# Mutations in a minibinder directed at DnaJ

The target is the molecular chaperone DnaJ from Rhodocyclales.

Target sequence: MSAQADTLERATCDECGDDFTRTAGEDWKRLCLPCWKASPAAKKSAPDRLAQLTAELAEARAEAARLRLRVLALELADAPPAIPPDMLRRLVRLCHPDRHGQSEAANQATAWLLAQRNRMENRE

Starting binder: SDDDEEEKKQFIKFAKAFFKLLKEIAKDHGKDELEKLADELEDILIEKFKKGKASIGSLLYVMAKIFDFIEEEL

This is the structural model for those sequences.
């Protein structure tokens, strides 16, 4: 017979100060049952806090990346001297109207890119 | 020359279409922050081009990076 299994202990409610009983090892139970049921925390459990922190982290990473792009755009002084052929091909794939529901913006962007590829191929 | 001015006009037209596409993509995915970013980057890059502070090749390089970033963040 082990006295360790399902051992009860007394705890003091953080909200009302009344004693309540919990199983030993349940240190996370800080409120008596009535106070726990009434608490806003019953609806905002640990999963809600994790979700909030995860969203805050994702937003901070996105903001940092947005700032890096702004810095890149502002510091564009030492760029390559010529248009890389791989870059034109990549931009055509990215903008192609087939990927974008035949957007008129995609049509216009792709038309210009293809014209540049033709000029480069004809000048070689 | 006159040919150079037409080339600059055509690039600016392309850049506006390119960023309009990015803003459409961001808006379609409910990403208001990305739409604002694309709008800001459009202004920065076109201003640098008009001031002669960036070549077409360098601008295309950065535009591809911007597209990749926006797609990753959708």
């Amino acid at each position: 017979m082990s006295a360790q299994a399902d051992t009860l202990e007394r705890a003091t409610c953080d909200e009302c100060g009344d004693d309540f009983t919990r199983t030993a090892g349940e240190d996370w139970k800080r409120l008596c049952l009535p106070c726990w049921k009434a608490s806003p925390a019953a609806k905002k459990s640990a999963p809600d806090r994790l979700a909030q922190l995860t969203a805050e982290l994702a937003e901070a990473r996105a903001e940092a990346a947005r700032l890096r792009l702004r810095v890149l755009a502002l510091e564009l002084a030492d760029a390559p001297p010529a248009i890389p052929p791989d870059m034109l091909r990549r931009l055509v794939r990215l903008c192609h109207p087939d990927r974008h529901g035949q957007s008129e913006a995609a049509n216009q962007a792709t038309a210009w890119l293809l014209a540049q590829r033709n000029r480069m191929e004809n000048r070689e | 020359s006159d040919d150079d001015e037409e080339e600059k006009k055509q690039f600016i037209k392309f850049a506006k279409a390119f960023f309009k596409l990015l803003k459409e993509i961001a808006k379609d995915h409910g990403k208001d922050e990305l739409e604002k970013l694309a709008d800001e980057l459009e202004d920065i890059l076109i201003e640098k081009f008009k001031k002669g502070k960036a070549s077409i090749g360098s601008l295309l390089y950065v535009m591809a990076k911007i597209f990749d970033f926006i797609e990753e963040e959708l």

All structures and binding effects described here are computed, not measured.

## Trial 1: Q10L/L37I/F67H/D68K

The binder bearing Q10L/L37I/F67H/D68K is predicted to bind less well than the starting design, which remains the incumbent. I37 leaves the target's R66 and L69 for A65, and H67 keeps target L94 but loses C95. K68 replaces a salt bridge to target R90 with a like charge. Any of these losses could contribute.

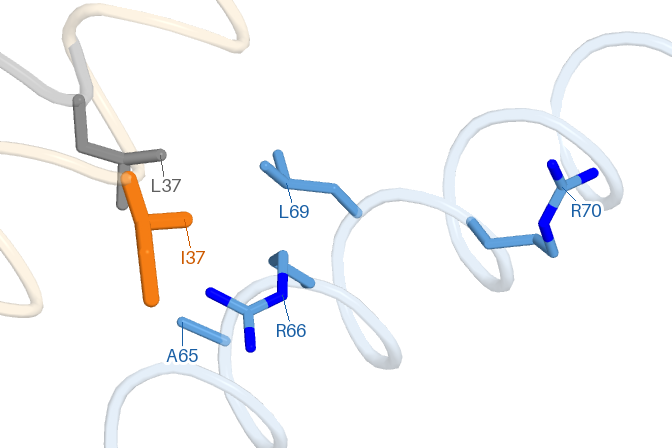
L37I beside target A65, R66, L69 and R70, with the old side chain gray, the new one orange and target residues blue. The close-ups each come from a single predicted structure, whose polar contacts are dashed; only those that persist from model to model count as bonds in the text.

## Trial 2: F14W/A54F/F67V/F69I

With F14W/A54F/F67V/F69I, predicted binding falls sharply, and the set is discarded. No reliable complex emerges. Three interface phenylalanines are replaced together, including F14, which lies against the target's A109, W112 and L113. Tryptophan may crowd that site, while the smaller V67 and I69 may leave gaps.

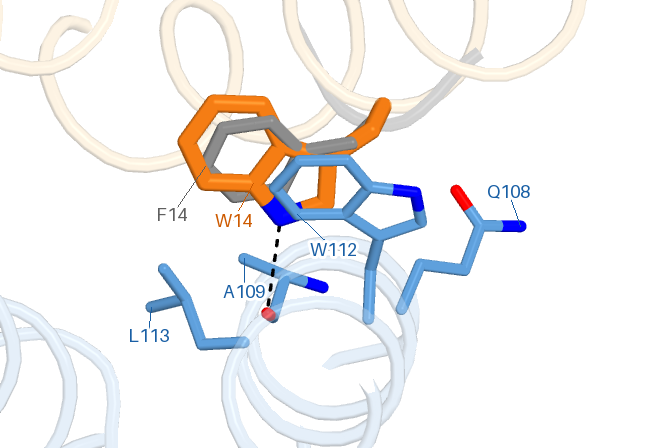
F14W with target Q108, A109, W112 and L113.

## Trial 3: Q10S/L37E/A64L/D68I

When introduced into this binder, Q10S/L37E/A64L/D68I improves predicted binding and yields a new incumbent. On helix 2, E37 retains leucine's packing and adds salt bridges to the target's R66 and R70, a natural pairing of charges. S10 hydrogen-bonds to target W112, and L64 reaches target R90 as well as L91. Together these gains seem to outweigh the loss of D68's salt bridge.

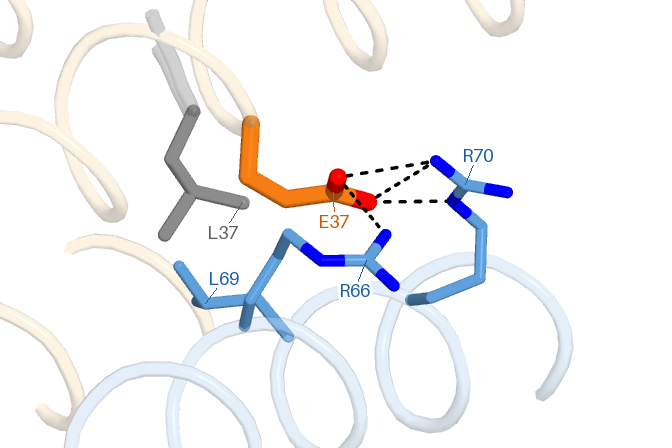
L37E with target R66, L69 and R70.

## Trial 4: E33F/L59G/I68E/F69V

The E33F/L59G/I68E/F69V variant is expected to bind about as well as the incumbent, which stays. E68 restores the salt bridge to target R90, but G59 all but loses target L76, and V69 covers less surface than phenylalanine. Gains and losses may cancel.

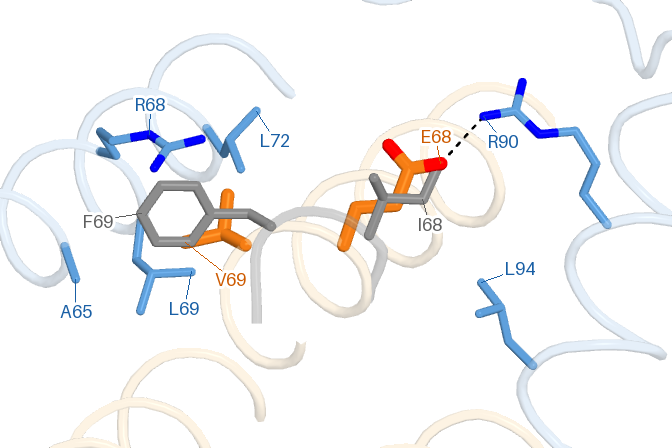
F69V and I68E with target R68, L69, R90 and L94.

## Trial 5: L41F/G57W/F67Y/E73G

Predicted binding stays about level with L41F/G57W/F67Y/E73G, and the set is not kept. Y67 preserves the ring's packing and adds hydrogen bonds to the target's H100 and L94 backbone, while W57 reaches target M87, L88 and M120. Possibly offsetting this, binder positions 59, 60 and 73 lose their hold on target L76, I83 and A65, respectively.

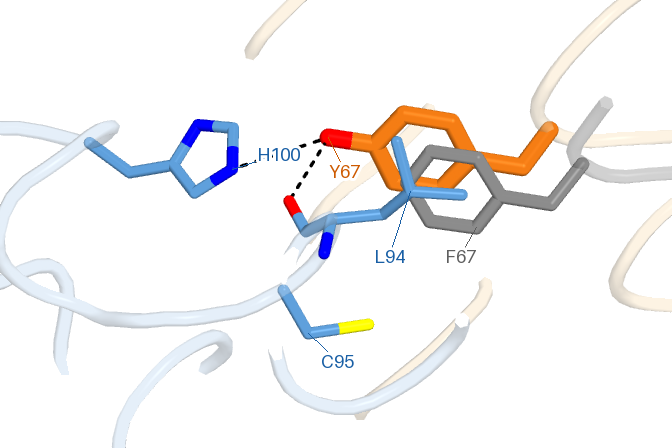
F67Y with target L94, C95 and H100.

## Trial 6: F14R/L34Y/E37N/I56Y

Introducing F14R/L34Y/E37N/I56Y severely impairs predicted binding, so the incumbent stands. The variant cannot be placed with confidence, leaving only the old contacts as clues. R14 brings charge to a hydrophobic site, and neutral N37 cannot form salt bridges with the target's R66 and R70.

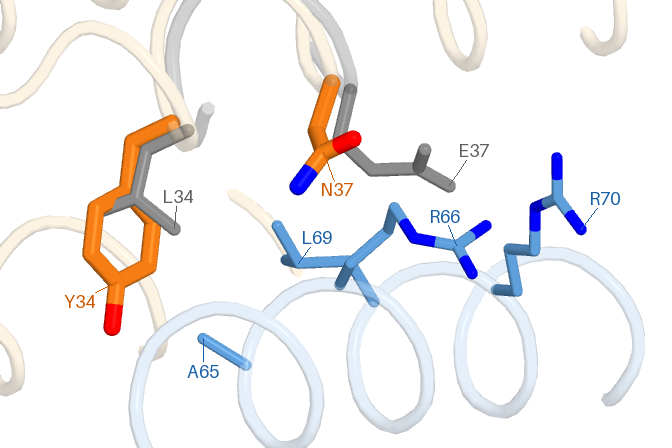
E37N and L34Y with target A65, R66, L69 and R70.

## Trial 7: S58T/L60P

The binder bearing S58T/L60P is predicted to hold the target less well than the incumbent and is dropped. T58 gains packing against target A79 and P81. However, L60 rests on the target's I83, L91 and W112, whereas P60 only grazes its M87 and L91. Proline probably underfills this site and may also strain helix 3.

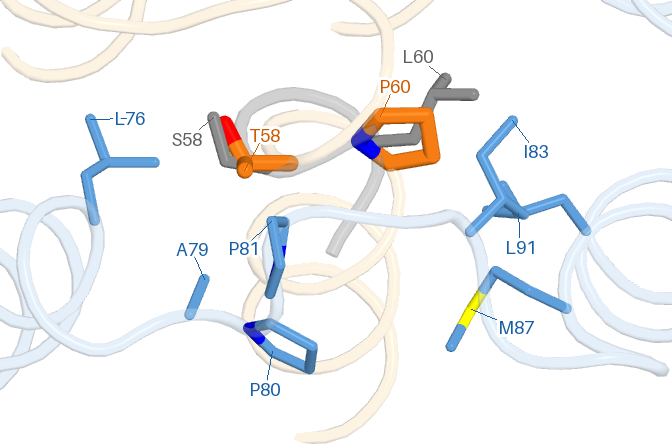
L60P and S58T with target A79, P81, I83, M87 and L91.

## Trial 8: L21I/S58R/L60Y/Y61F

For L21I/S58R/L60Y/Y61F, predicted binding moves downward, and the incumbent remains. The mutated positions do not explain this: all keep their packing partners, and R58 adds hydrogen bonds to the target backbone at A77 and A79. The cost may lie elsewhere, as binder E24 loses its hydrogen bond to target S103 and binder F67 slips off target C95.

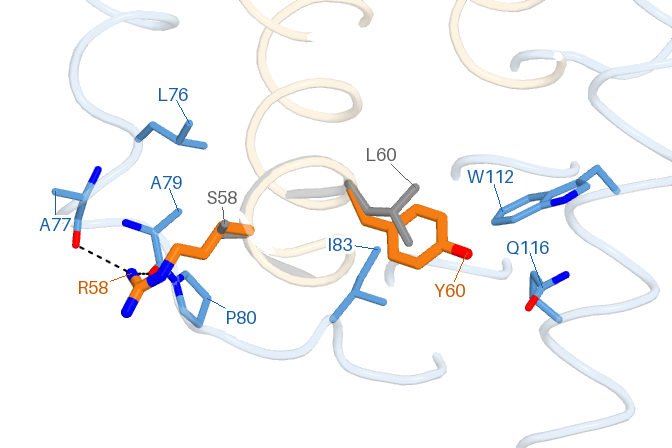
L60Y and S58R with target A77, A79, I83 and W112.

## Trial 9: V62I/K65P

In this binder, V62I/K65P has little effect on predicted binding and is not adopted. I62 keeps target L76 but loses A73. P65 still meets target L72 but gives up a salt bridge to target E75, suggesting that this pair matters little. Proline usually disturbs a helix, yet appears tolerated here.

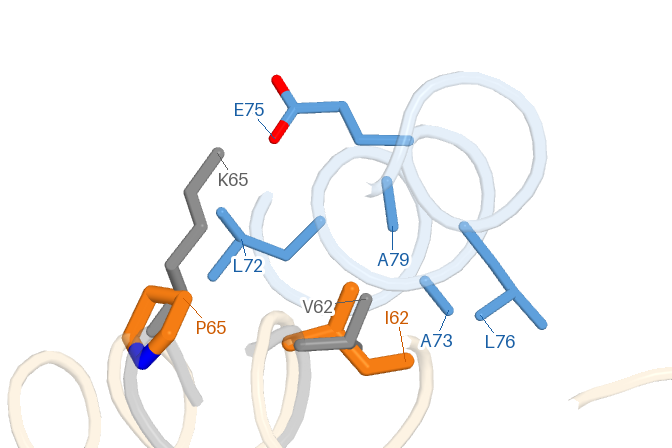
V62I and K65P with target L72, A73, E75 and L76.

## Trial 10: S10V/F18V/L60Y/K65M

The S10V/F18V/L60Y/K65M variant is predicted to bind far less well than the incumbent and is discarded. Its placement is uncertain. Valine lacks the hydroxyl of S10, which hydrogen-bonds to target W112, and may be too short to replace F18 against target L91 and C95. Y60 adds bulk and M65 removes a charge, so no single cause can be assigned.

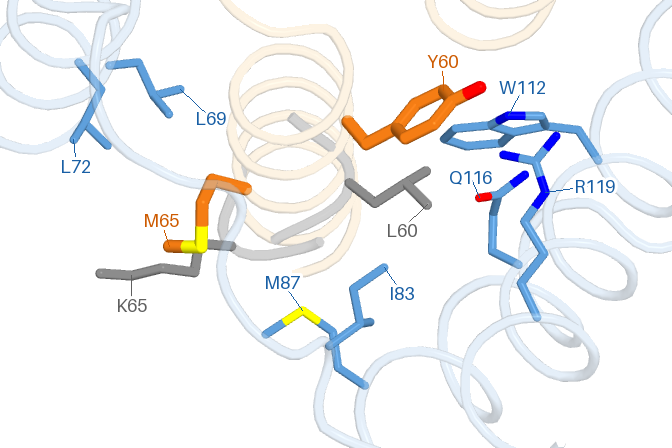
L60Y and K65M with target L72, I83, M87 and W112.

## Trial 11: E7W/S58F/I70L/E71Y

Computed binding drops steeply with E7W/S58F/I70L/E71Y, leaving the incumbent in place. W7 gains contacts with target W112 and Q116, and F58 settles against target L76, P80 and P81. Yet Y71 forfeits the salt bridge to target R99, L70 leaves target L69, and the binder's L59 and L60 lose target L76 and W112. The new rings may displace more useful packing.

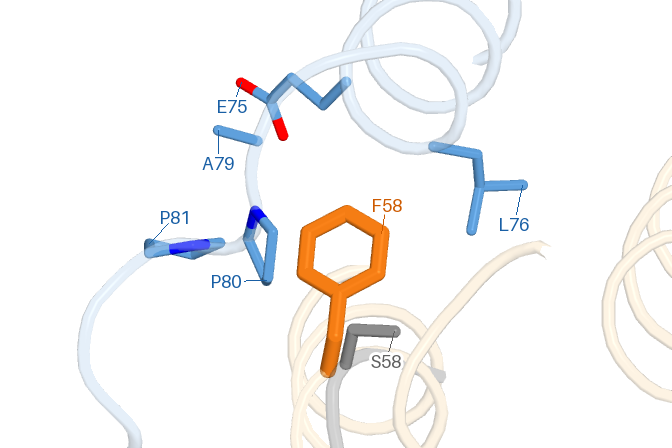
S58F with target L76, A79, P80 and P81.

## Trial 12: L41I/Y61V

Introducing L41I/Y61V leaves predicted binding essentially unchanged, and the incumbent is retained. I41 keeps the target's L69 and A73 but loses R70, while V61 keeps the target's M87 but loses A79 and P80. The remaining hydrophobic contacts appear sufficient.

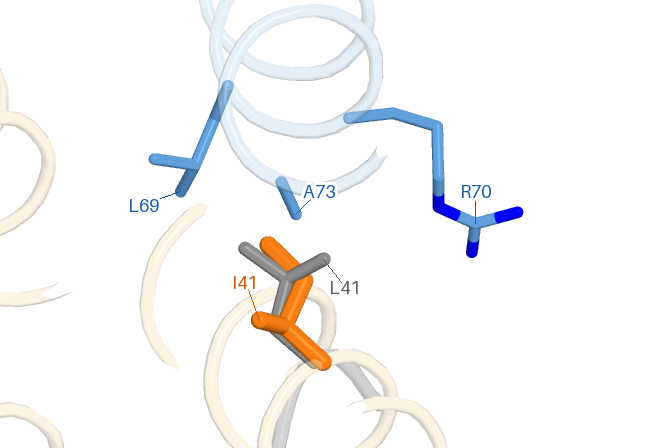
L41I with target L69, R70 and A73.

## Trial 13: F69V/E73W

The binder bearing F69V/E73W is predicted to bind better than the incumbent and replaces it. At the end of helix 3, W73 spans target A62 as well as A65, while V69 gives up only target L72. Farther away, the binder's S55 and S58 gain hydrogen bonds to the target backbone from A79 to P81. The benefit may therefore come partly from a change in how the binder sits.

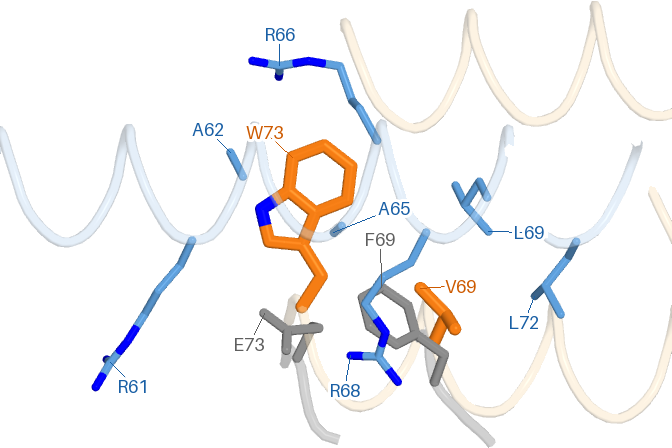
F69V and E73W with target A62, A65, R68, L69 and L72.

## Trial 14: A17S/L41M/L45F/W73N

With A17S/L41M/L45F/W73N, predicted binding moves upward, and all four mutations are carried forward. S17 keeps alanine's packing and adds a hydrogen bond to target Q108. Flexible M41 reaches the target's R70 and A73 besides L69, and the larger F45 closes onto target L76. These gains plausibly outweigh N73's loss of target A62.

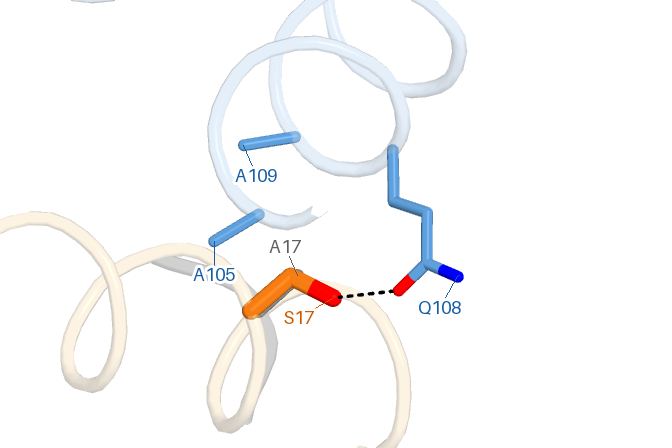
A17S with target A105, Q108 and A109.

## Trial 15: S17K/M41L/K48D/L60F

When introduced, S17K/M41L/K48D/L60F greatly weakens predicted binding and is rejected. Without a dependable complex, explanations are tentative. K17 may be too long for the site at target Q108 and A109, and F60 too bulky beside target I83 and W112. D48 lacks the long chain that lysine lays against target L76, and L41 reverses a retained mutation.

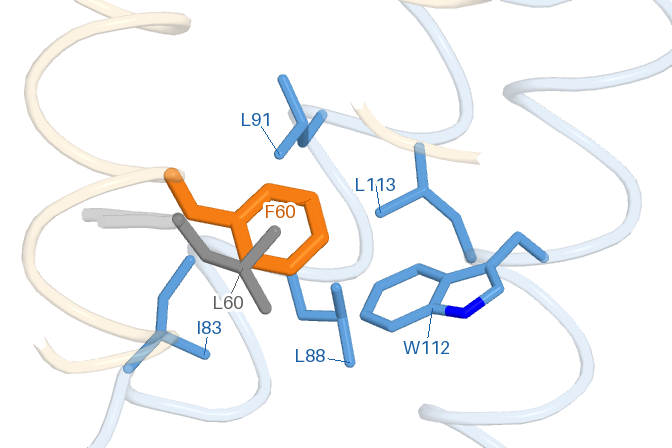
L60F laid onto the earlier design's pose, with target I83, L91 and W112.

## Trial 16: F11V/K48A/S58G/K65L

The F11V/K48A/S58G/K65L variant is expected to bind much less well than the incumbent, which stays. V11 and A48 now only brush target W112 and L76, respectively. G58 keeps a backbone hydrogen bond to target P80 but loses those of the serine hydroxyl. L65 still meets target L72, while binder F18 loses target L91. Several losses probably add up.

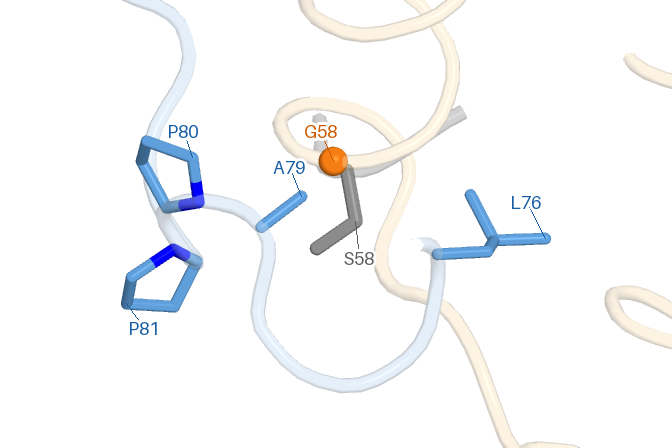
S58G with target L76, A79, P80 and P81.

## Trial 17: L21K/E33N/E37R/L59V

Predicted binding falls a long way with L21K/E33N/E37R/L59V, and the set is dropped. R37 puts positive charge beside two target arginines, and both this position and binder E40 lose salt bridges to target R70, making repulsion a likely contributor. K21 gains hydrogen bonds to the target backbone but leaves target C95, and V59 scarcely reaches target L76.

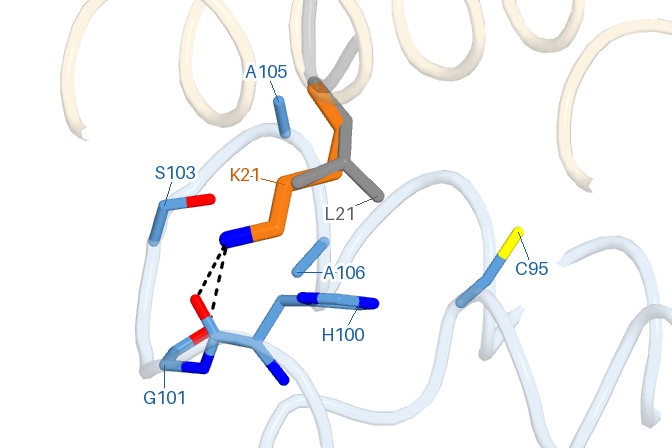
L21K with target C95, H100, G101, A105 and A106.

## The resulting design

The best design is that of trial 14, predicted to bind far better than the start and modelled with a confident interface. It carries Q10S/A17S/L37E/L41M/L45F/A64L/D68I/F69V/E73N.

Final binder: SDDDEEEKKSFIKFAKSFFKLLKEIAKDHGKDELEKEADEMEDIFIEKFKKGKASIGSLLYVMLKIFIVIEENL

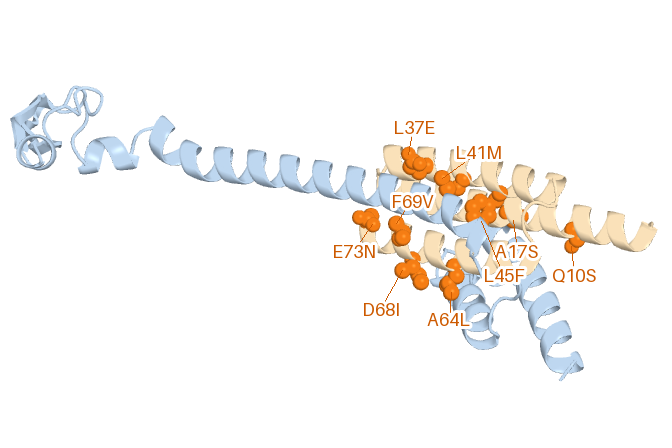
The whole final complex, with the target pale blue, the binder pale orange and side chains that differ from the start as orange spheres.

## What the target wants

Every trial combines mutations, so preferences at single positions are inferred. On binder helix 1, the predictions favor phenylalanines at 11, 14 and 18 and leucine at 21, covering the target's L91, C95, A109 and W112. Serines at 10 and 17 add hydrogen bonds with little bulk.

On helix 2, they favor glutamates at 37 and 40 facing the target's R66 and R70, and side chains with ample nonpolar surface at 41, 45 and 48 along target L69, A73 and L76.

On helix 3, they favor serine at 58 against the target backbone, leucines at 60 and 64, phenylalanine or tyrosine at 67, and glutamate at 71 opposite target R99. Binder positions 41, 61, 62 and 69 tolerate some variation in hydrophobic shape.

The predictions argue against positive charge at 14, 21 or 37, shrinking the helix 1 phenylalanines, replacing S58, and placing proline or an aromatic ring at 60. Large side chains that gain contacts while displacing established packing are also best avoided.